Mutating a nanobody against Gar1

The surface that this nanobody covers on Gar1, an H/ACA RNA-protein complex protein from Candidatus Marsarchaeota, is made mostly of loops. It also takes in a few strand residues and the first residue of the chain, and it mixes hydrophobic side chains with charged groups and exposed backbone. The structures and binding outcomes described here are all predictions, with no measurements behind them.

Target sequence: MKKLGKVLHVSPVTKRLILRCSEQLLPKGYVVDATGFVVGKIDDVFGPVTRPYCAVKLARGIDPEKYVGSQLFVVDVAEKSKNLRKAY

Starting nanobody: QVQLQESGGGLVQAGDSLRLSCAASGRISSDDAMGWFRQAPGKEREFVAASQWITVYADSVKGRFTISRNNAKNTVYLQMNSLKPEDTAVYYCVAKVRVPGSSRYYDTYEDYWGQGTQVTVSS

Structure prediction before any mutation:
């Protein structure tokens, strides 16, 4: 997993996590915390082209305030093997 | 409240395979996340793999390691193929467990760690 950035704050309007990132295009894949837990996806990149911000849309039920100040990471689209593992 | 017990570590040669297991007991459901971290001597603990609704791998192990899970036994496995000396570490099982009833708007999560199992890959 690749470092994305530390969460600066929560948007009061959209409830997205706001952090600085190096990507100027919408990255593919999922956003995870330091334990590898999937927390959401980047759904917007905005601000100055030389120093953009990323907005992270959280999965349902995750408290956005718990992640303020936390380091987040990006992973590529992972194998969707959860259903296949249930066949064991 | 959740207990994790790793097994399957050992000494192998480069290029060999090894399968780790981690059995969870206590209050854990099939929807809770389970995964693996590792720590080599003198290095920080690093993420290896996790399983929840999707599977996530560290770049250094992608294509060589496979995480799988038996939900009926609350057991997660790490199949480690094409092992390298750089994979030498203590491997820790980790679970992120949802704690119900803490808020009507949000879930609370707790992290649990196993004691670790040693994997040593000789060149």
């Amino acid at each position: 997993m690749k470092k994305l950035g530390k969460v600066l704050h929560v948007s009061p309007v959209t409830k997205r996590l706001i952090l600085r990132c190096s990507e100027q295009l919408l990255p593919k894949g999922y956003v995870v915390d330091a334990t590898g837990f999937v927390v959401g996806k980047i759904d917007d990149v905005f601000g100055p082209v030389t120093r953009p911000y990323c907005a992270v849309k959280l999965a349902r039920g995750i408290d956005p305030e718990k992640y303020v100040g936390s380091q987040l990471f990006v992973v590529d689209v992972a194998e969707k093997s959860k259903n296949l593992r249930k066949a064991y | 409240q959740v207990q994790l017990q790793e097994s399957g570590g050992g000494l192998v040669q480069a290029g060999d395979s090894l399968r780790l297991s981690c059995a969870a007991s206590g209050r854990i459901s099939s929807d809770d996340a389970m995964g693996w971290f590792r720590q080599a001597p003198g290095k920080e603990r690093e993420f290896v793999a996790a399983s929840q609704w999707i599977t996530v791998y560290a770049d250094s192990v992608k294509g060589r390691f496979t995480i799988s899970r038996n939900n009926a036994k609350n057991t997660v496995y790490l199949q480690m193929n094409s092992l390298k000396p750089e994979d030498t570490a203590v491997y820790y099982c980790v679970a992120k467990v949802r704690v119900p009833g803490s808020s009507r708007y949000y879930d609370t999560y707790e992290d649990y760690w196993g004691q670790g199992t040693q994997v040593t890959v000789s060149s």

Residues are numbered sequentially along each chain, not by an antibody scheme. Each mutant is made from the current lead, the best nanobody so far.

The first mutant combines S to A at position 51 with T to L at position 55, both in CDR2, and computed binding goes up. Position 51 has no steady target contact either way. L55 keeps the backbone hydrogen bond to target E79 and adds packing against E79 and S81, while binder Q52 gains a hydrogen bond to target V38, and binder Y57 and D59 to target M1. Leucine's longer reach may help, but neither mutation is tested alone. Both are carried forward.

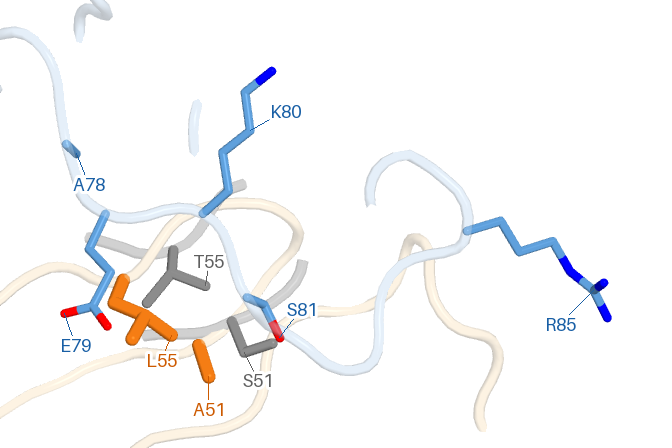
S to A at position 51 and T to L at position 55 are shown with target E79, K80 and S81, with old side chains gray, new ones orange and target residues blue. Dashes in these pictures mark polar contacts in a single prediction; a bond that most other predictions lack is treated as absent in the text.

Y to P at position 57 brings a large predicted loss. In the current lead, this CDR2 residue pairs its backbone with that of target M1. Proline makes no lasting contact, and binder V56 also loses its packing on M1. Proline lacks an amide hydrogen and restricts the backbone, which probably spoils the pairing.

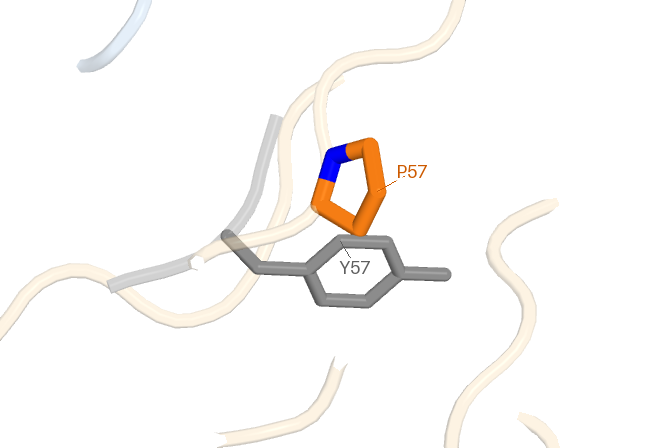
Y to P at position 57 is shown, with no target residue near enough to draw.

With Q to L at position 52, in CDR2, computed binding drops sharply. Glutamine lies against target F37 and hydrogen bonds to the backbone of target V38. A leucine side chain cannot form that bond, which is a plausible cause, but the mutant's placement is too uncertain for its contacts to be read.

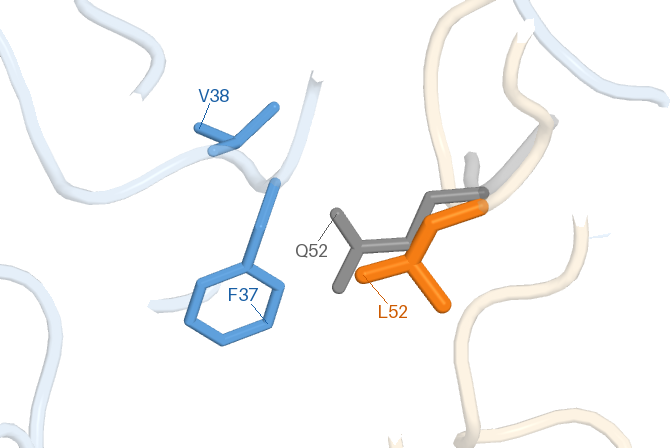
Q to L at position 52 is shown with target F37 and V38.

Next door, W to M at position 53 gives a predicted gain. Both residues touch target V38 and L84 and share a backbone hydrogen bond with target S81, but methionine trades contact with target Y30 for A87. A flexible chain may settle among these residues more easily than a rigid indole. This mutant becomes the current lead.

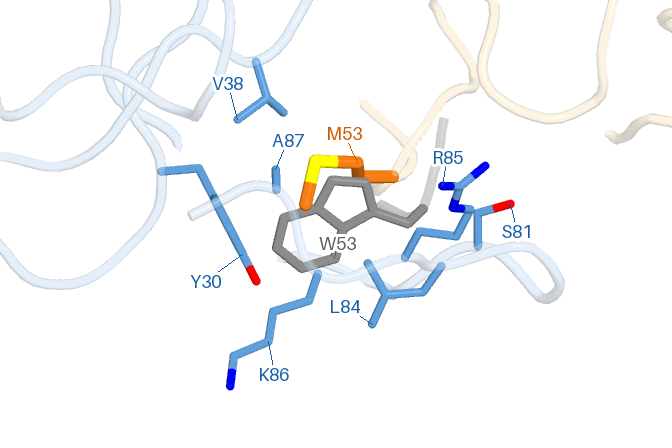
W to M at position 53 is shown with target Y30, V38, S81, L84 and A87.

Pairing V to T at position 56 with Y to T at position 57 sends computed binding far down. The direct contacts persist: T56 sits against target M1 and V75, and T57 keeps the backbone bond to M1. Nearby, however, binder M53, I54 and L55 lose their packing on target A87, A78 and E79, respectively. CDR2 may have shifted, though the effects of the two mutations cannot be separated.

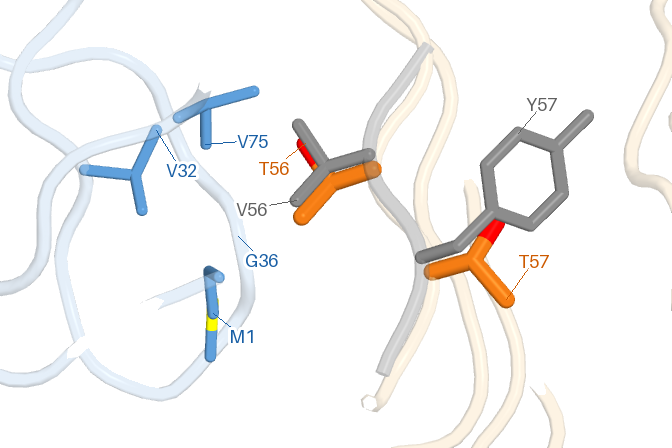
V to T at position 56 and Y to T at position 57 are shown with target M1, V32, G36 and V75.

I to L at position 54 produces a large predicted loss. Isoleucine reaches from CDR2 to target Y30, V38, V75 and A78, whereas leucine retains only Y30 and V38. The two are equal in size and differ in where they branch, so this hydrophobic patch appears to select for shape.

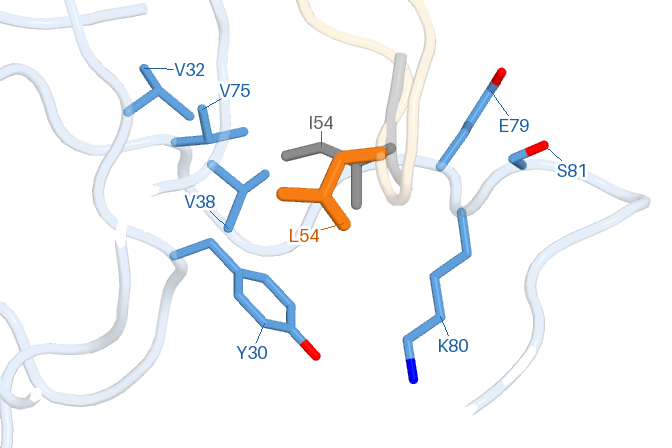
I to L at position 54 is shown with target Y30, V32, V38 and V75.

In CDR3, D to Q at position 107 leaves computed binding about the same. The backbone hydrogen bond to target G61 survives, although packing on G61 is lost, as are the contacts of binder Q52 with target S81 and binder M53 with target A87. A bond made through the backbone may explain the tolerance for a different side chain. The current lead keeps D107.

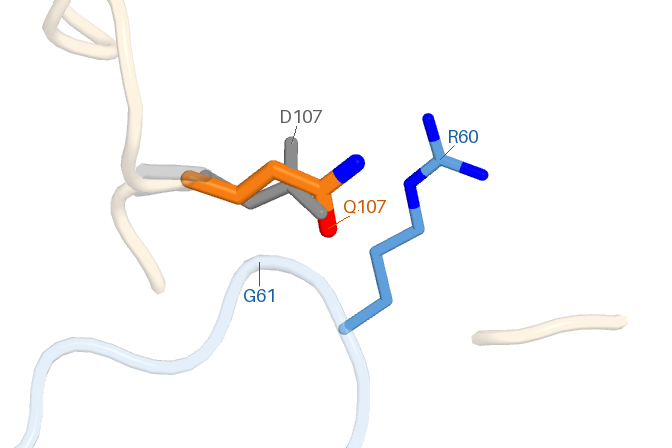
D to Q at position 107 is shown with target R60 and G61.

Q to H at position 52 raises computed binding. Histidine preserves the contact with target F37 and the hydrogen bonds to target V38 and S81, and now rests against V38 as well. Its ring seems to offer a broader packing surface while still supplying the polar group that leucine lacks. H52 joins the current lead.

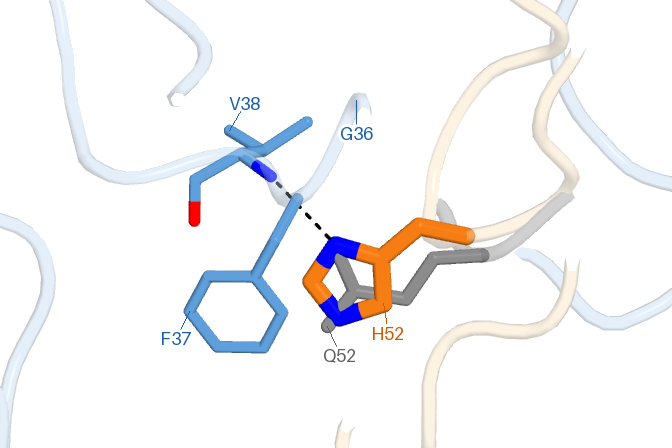
Q to H at position 52 is shown with target G36, F37 and V38.

Changing Y to T at position 106 lowers computed binding steeply. The CDR3 tyrosine spreads across target I62, D63 and P64, while threonine makes only a backbone hydrogen bond to target G61. Binder R98 picks up target R60 and I62, and binder D107 also reaches I62, but these contacts apparently cannot replace the broad ring.

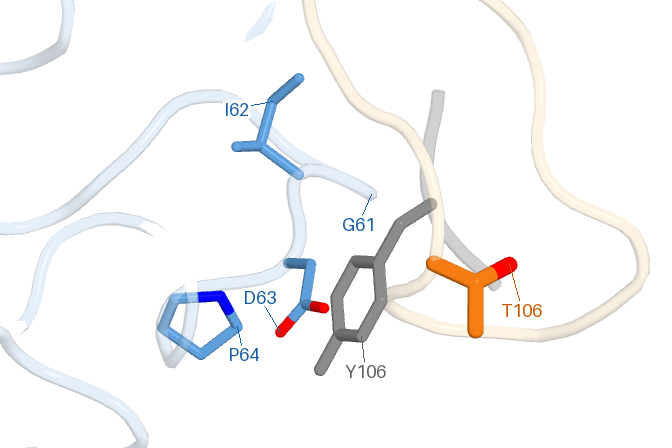
Y to T at position 106 is shown with target G61, I62, D63 and P64.

For K to T at position 96, in CDR3, the predicted loss is large. Lysine forms a salt bridge with target D33 and lies along target T35 and F37. Threonine keeps only F37, and binder M53 loses target L84. Both the charge and the length of lysine probably matter beside this acidic residue.

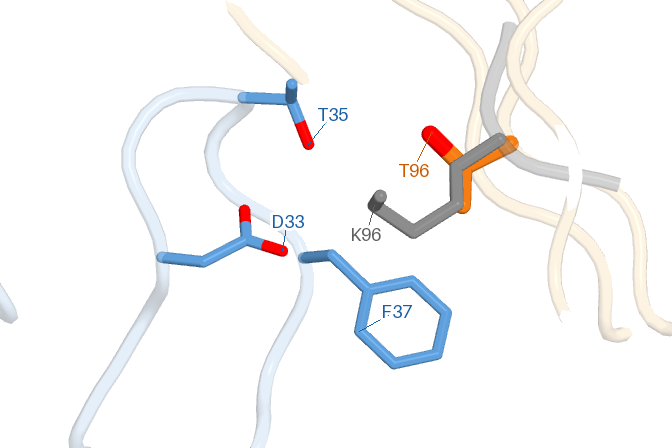
K to T at position 96 is shown with target D33, T35 and F37.

D to N at position 31 makes no appreciable difference to computed binding. Neither version of this CDR1 residue holds a steady contact with the target, so removing the charge presumably disturbs little. The mutation is not carried forward.

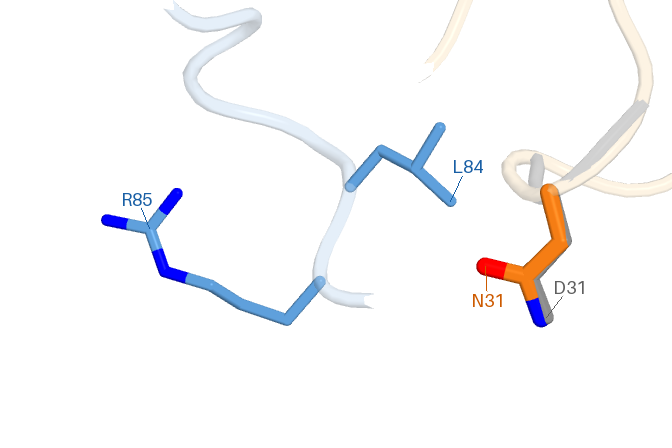
D to N at position 31 is shown with target L84 and R85.

With A to L at position 50, computed binding goes down. The CDR2 alanine sits against target G36, and leucine extends to target F37 too. Binder V56 gains contact with G36 and binder D59 bonds to target M1, but binder Y57 loses its bond to M1 and binder K96 its salt bridge to target D33. The added bulk seems to displace more useful interactions than it creates.

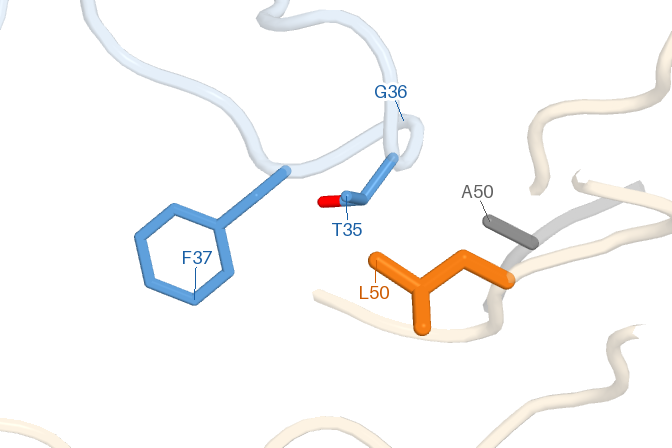
A to L at position 50 is shown with target T35, G36 and F37.

Y to V at position 109 carries a heavy predicted loss. This CDR3 tyrosine leans on target F37, whereas valine finds no stable contact. Binder M53 also loses target L84, while binder R98 gains a hydrogen bond to target R60. Valine is probably too short to stand in for contact between two aromatic residues.

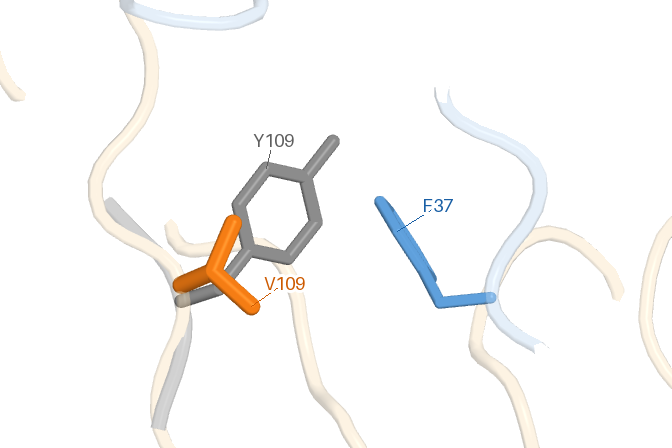
Y to V at position 109 is shown with target F37.

After H to G at position 52, computed binding falls a long way. The packing on target F37 and V38 disappears, along with the hydrogen bonds to target V38 and S81. Glycine has no side chain to fill the site and may also loosen CDR2, consistent with a need for both packing and hydrogen bonding here.

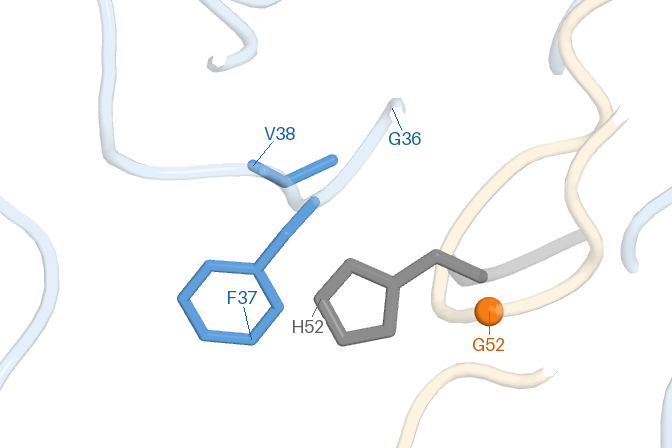
H to G at position 52 is shown with target G36, F37 and V38.

Y to R at position 106 results in a large predicted loss. Where tyrosine rests on target I62, D63 and P64, arginine only grazes G61, D63 and P64, with no salt bridge to the aspartate. Taken with the threonine mutant, this suggests that a flat ring suits the surface better than either a short polar or a long charged side chain.

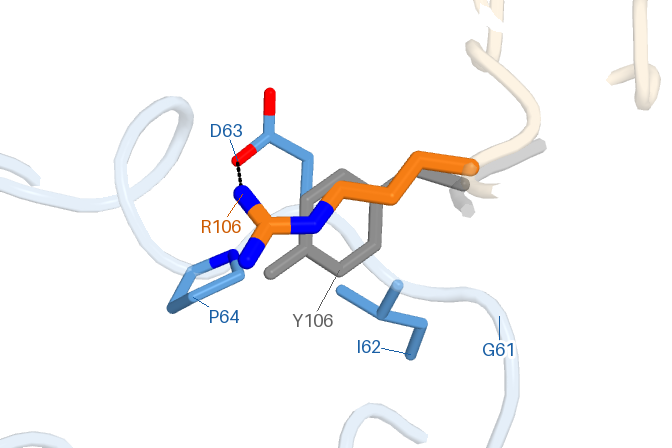
Y to R at position 106 is shown with target G61, I62, D63 and P64.

A to V at position 58 leaves computed binding essentially level. The CDR2 alanine just brushes target M1, and valine has no persistent contact, so the position appears peripheral. The current lead retains A58.

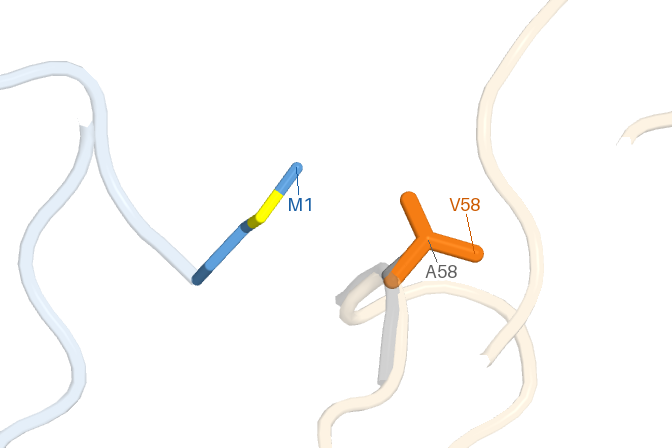
A to V at position 58 is shown with target M1.

V to Y at position 56 drives computed binding down sharply. Valine fits against target M1 and V75. Tyrosine gives up M1, keeps V75, reaches target V32, G36 and V38, and hydrogen bonds to the G36 backbone. Meanwhile, binder F47, A50 and I54 lose target T35, G36 and A78, respectively. The ring probably wins its contacts by crowding out its neighbours, so a mutation has to be judged across the whole interface.

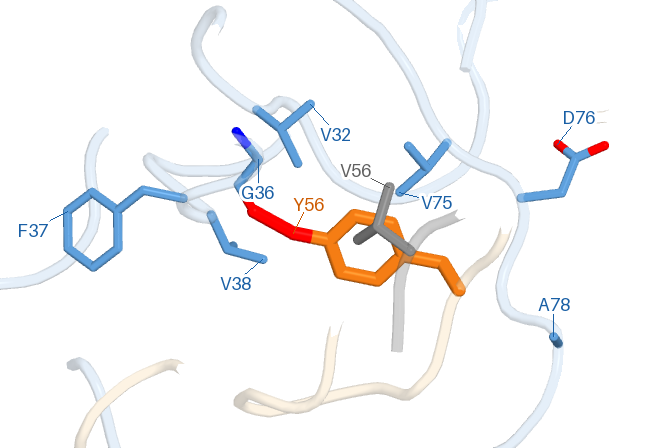
V to Y at position 56 is shown with target V32, G36, V38 and V75.

With M to L at position 53, computed binding holds about steady. Leucine keeps target V38 and L84 and the backbone bond to target S81, and adds target N83 and A87. The contacts do not explain why these additions bring no gain, but either aliphatic side chain seems to suit the site better than tryptophan. M53 stays.

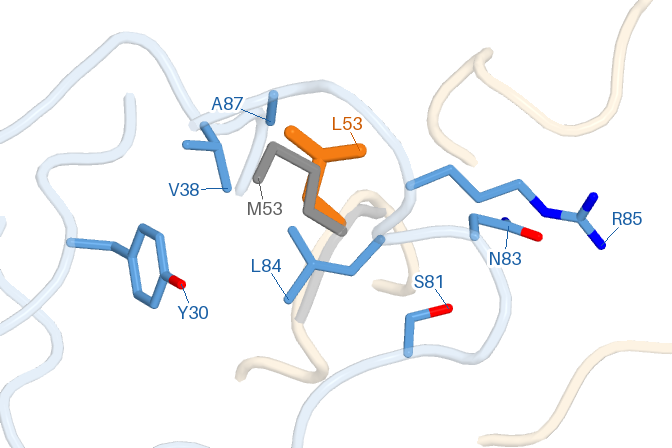
M to L at position 53 is shown with target V38, S81, N83, L84 and A87.

Y to D at position 109 leads to a large predicted loss. Aspartate forms a salt bridge with target K66 but no longer touches target F37. As with valine, the missing aromatic contact is the likely cause, and a charge pair that competes with water may be poor compensation.

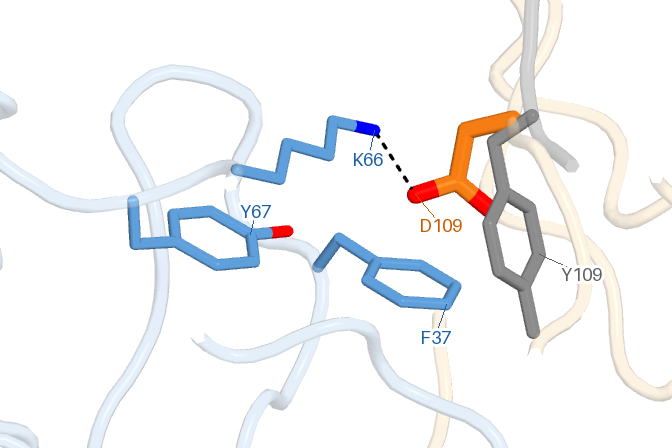
Y to D at position 109 is shown with target F37, K66 and Y67.

The best design overall carries S to A at position 51, Q to H at position 52, W to M at position 53 and T to L at position 55. All lie in CDR2, and together they give a large predicted gain over the starting nanobody, with a confidently modelled interface.

Final nanobody: QVQLQESGGGLVQAGDSLRLSCAASGRISSDDAMGWFRQAPGKEREFVAAAHMILVYADSVKGRFTISRNNAKNTVYLQMNSLKPEDTAVYYCVAKVRVPGSSRYYDTYEDYWGQGTQVTVSS

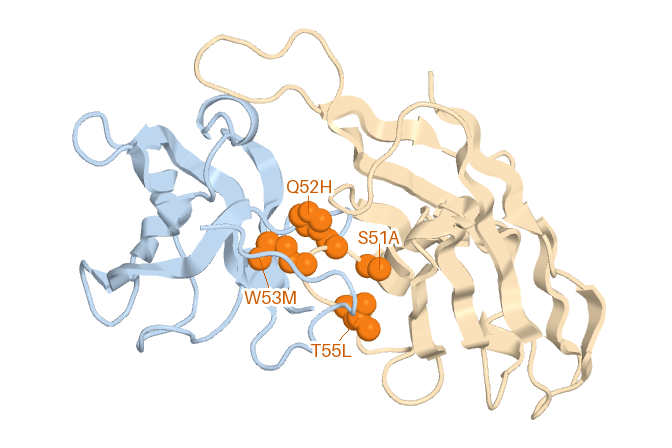
The whole final complex is shown with the target pale blue, the binder pale orange and the side chains that differ from the start as orange spheres.

The predictions favor a binder that surrounds the target loop from D33 to V38. Binder H52 supplies a ring that both packs and hydrogen bonds, Y109 sets an aromatic side chain against target F37, and K96 extends a positive charge to target D33. The binder's framework residues F37 and F47 cover target T35, and a small residue at binder position 50 suits the approach to target G36.

Around that loop, the predictions favor isoleucine at binder position 54 and valine at 56 against the hydrophobic patch that includes target V75, methionine or leucine at 53 against target V38 and L84, and tyrosine at 106 across target I62 to P64. Binder positions 53, 55, 57 and 107 contribute backbone hydrogen bonds, and A51 and L55 are supported only as a pair. Binder positions 31, 58 and 107 tolerate the mutations tried, without benefit. The changes to avoid, by these predictions, are proline at 57, threonines at 56 and 57 together, extra bulk at 50 or 56, altered branching at 54, a short neutral residue at 96, loss of the polar side chain at 52, and loss of the aromatic ring at 106 or 109.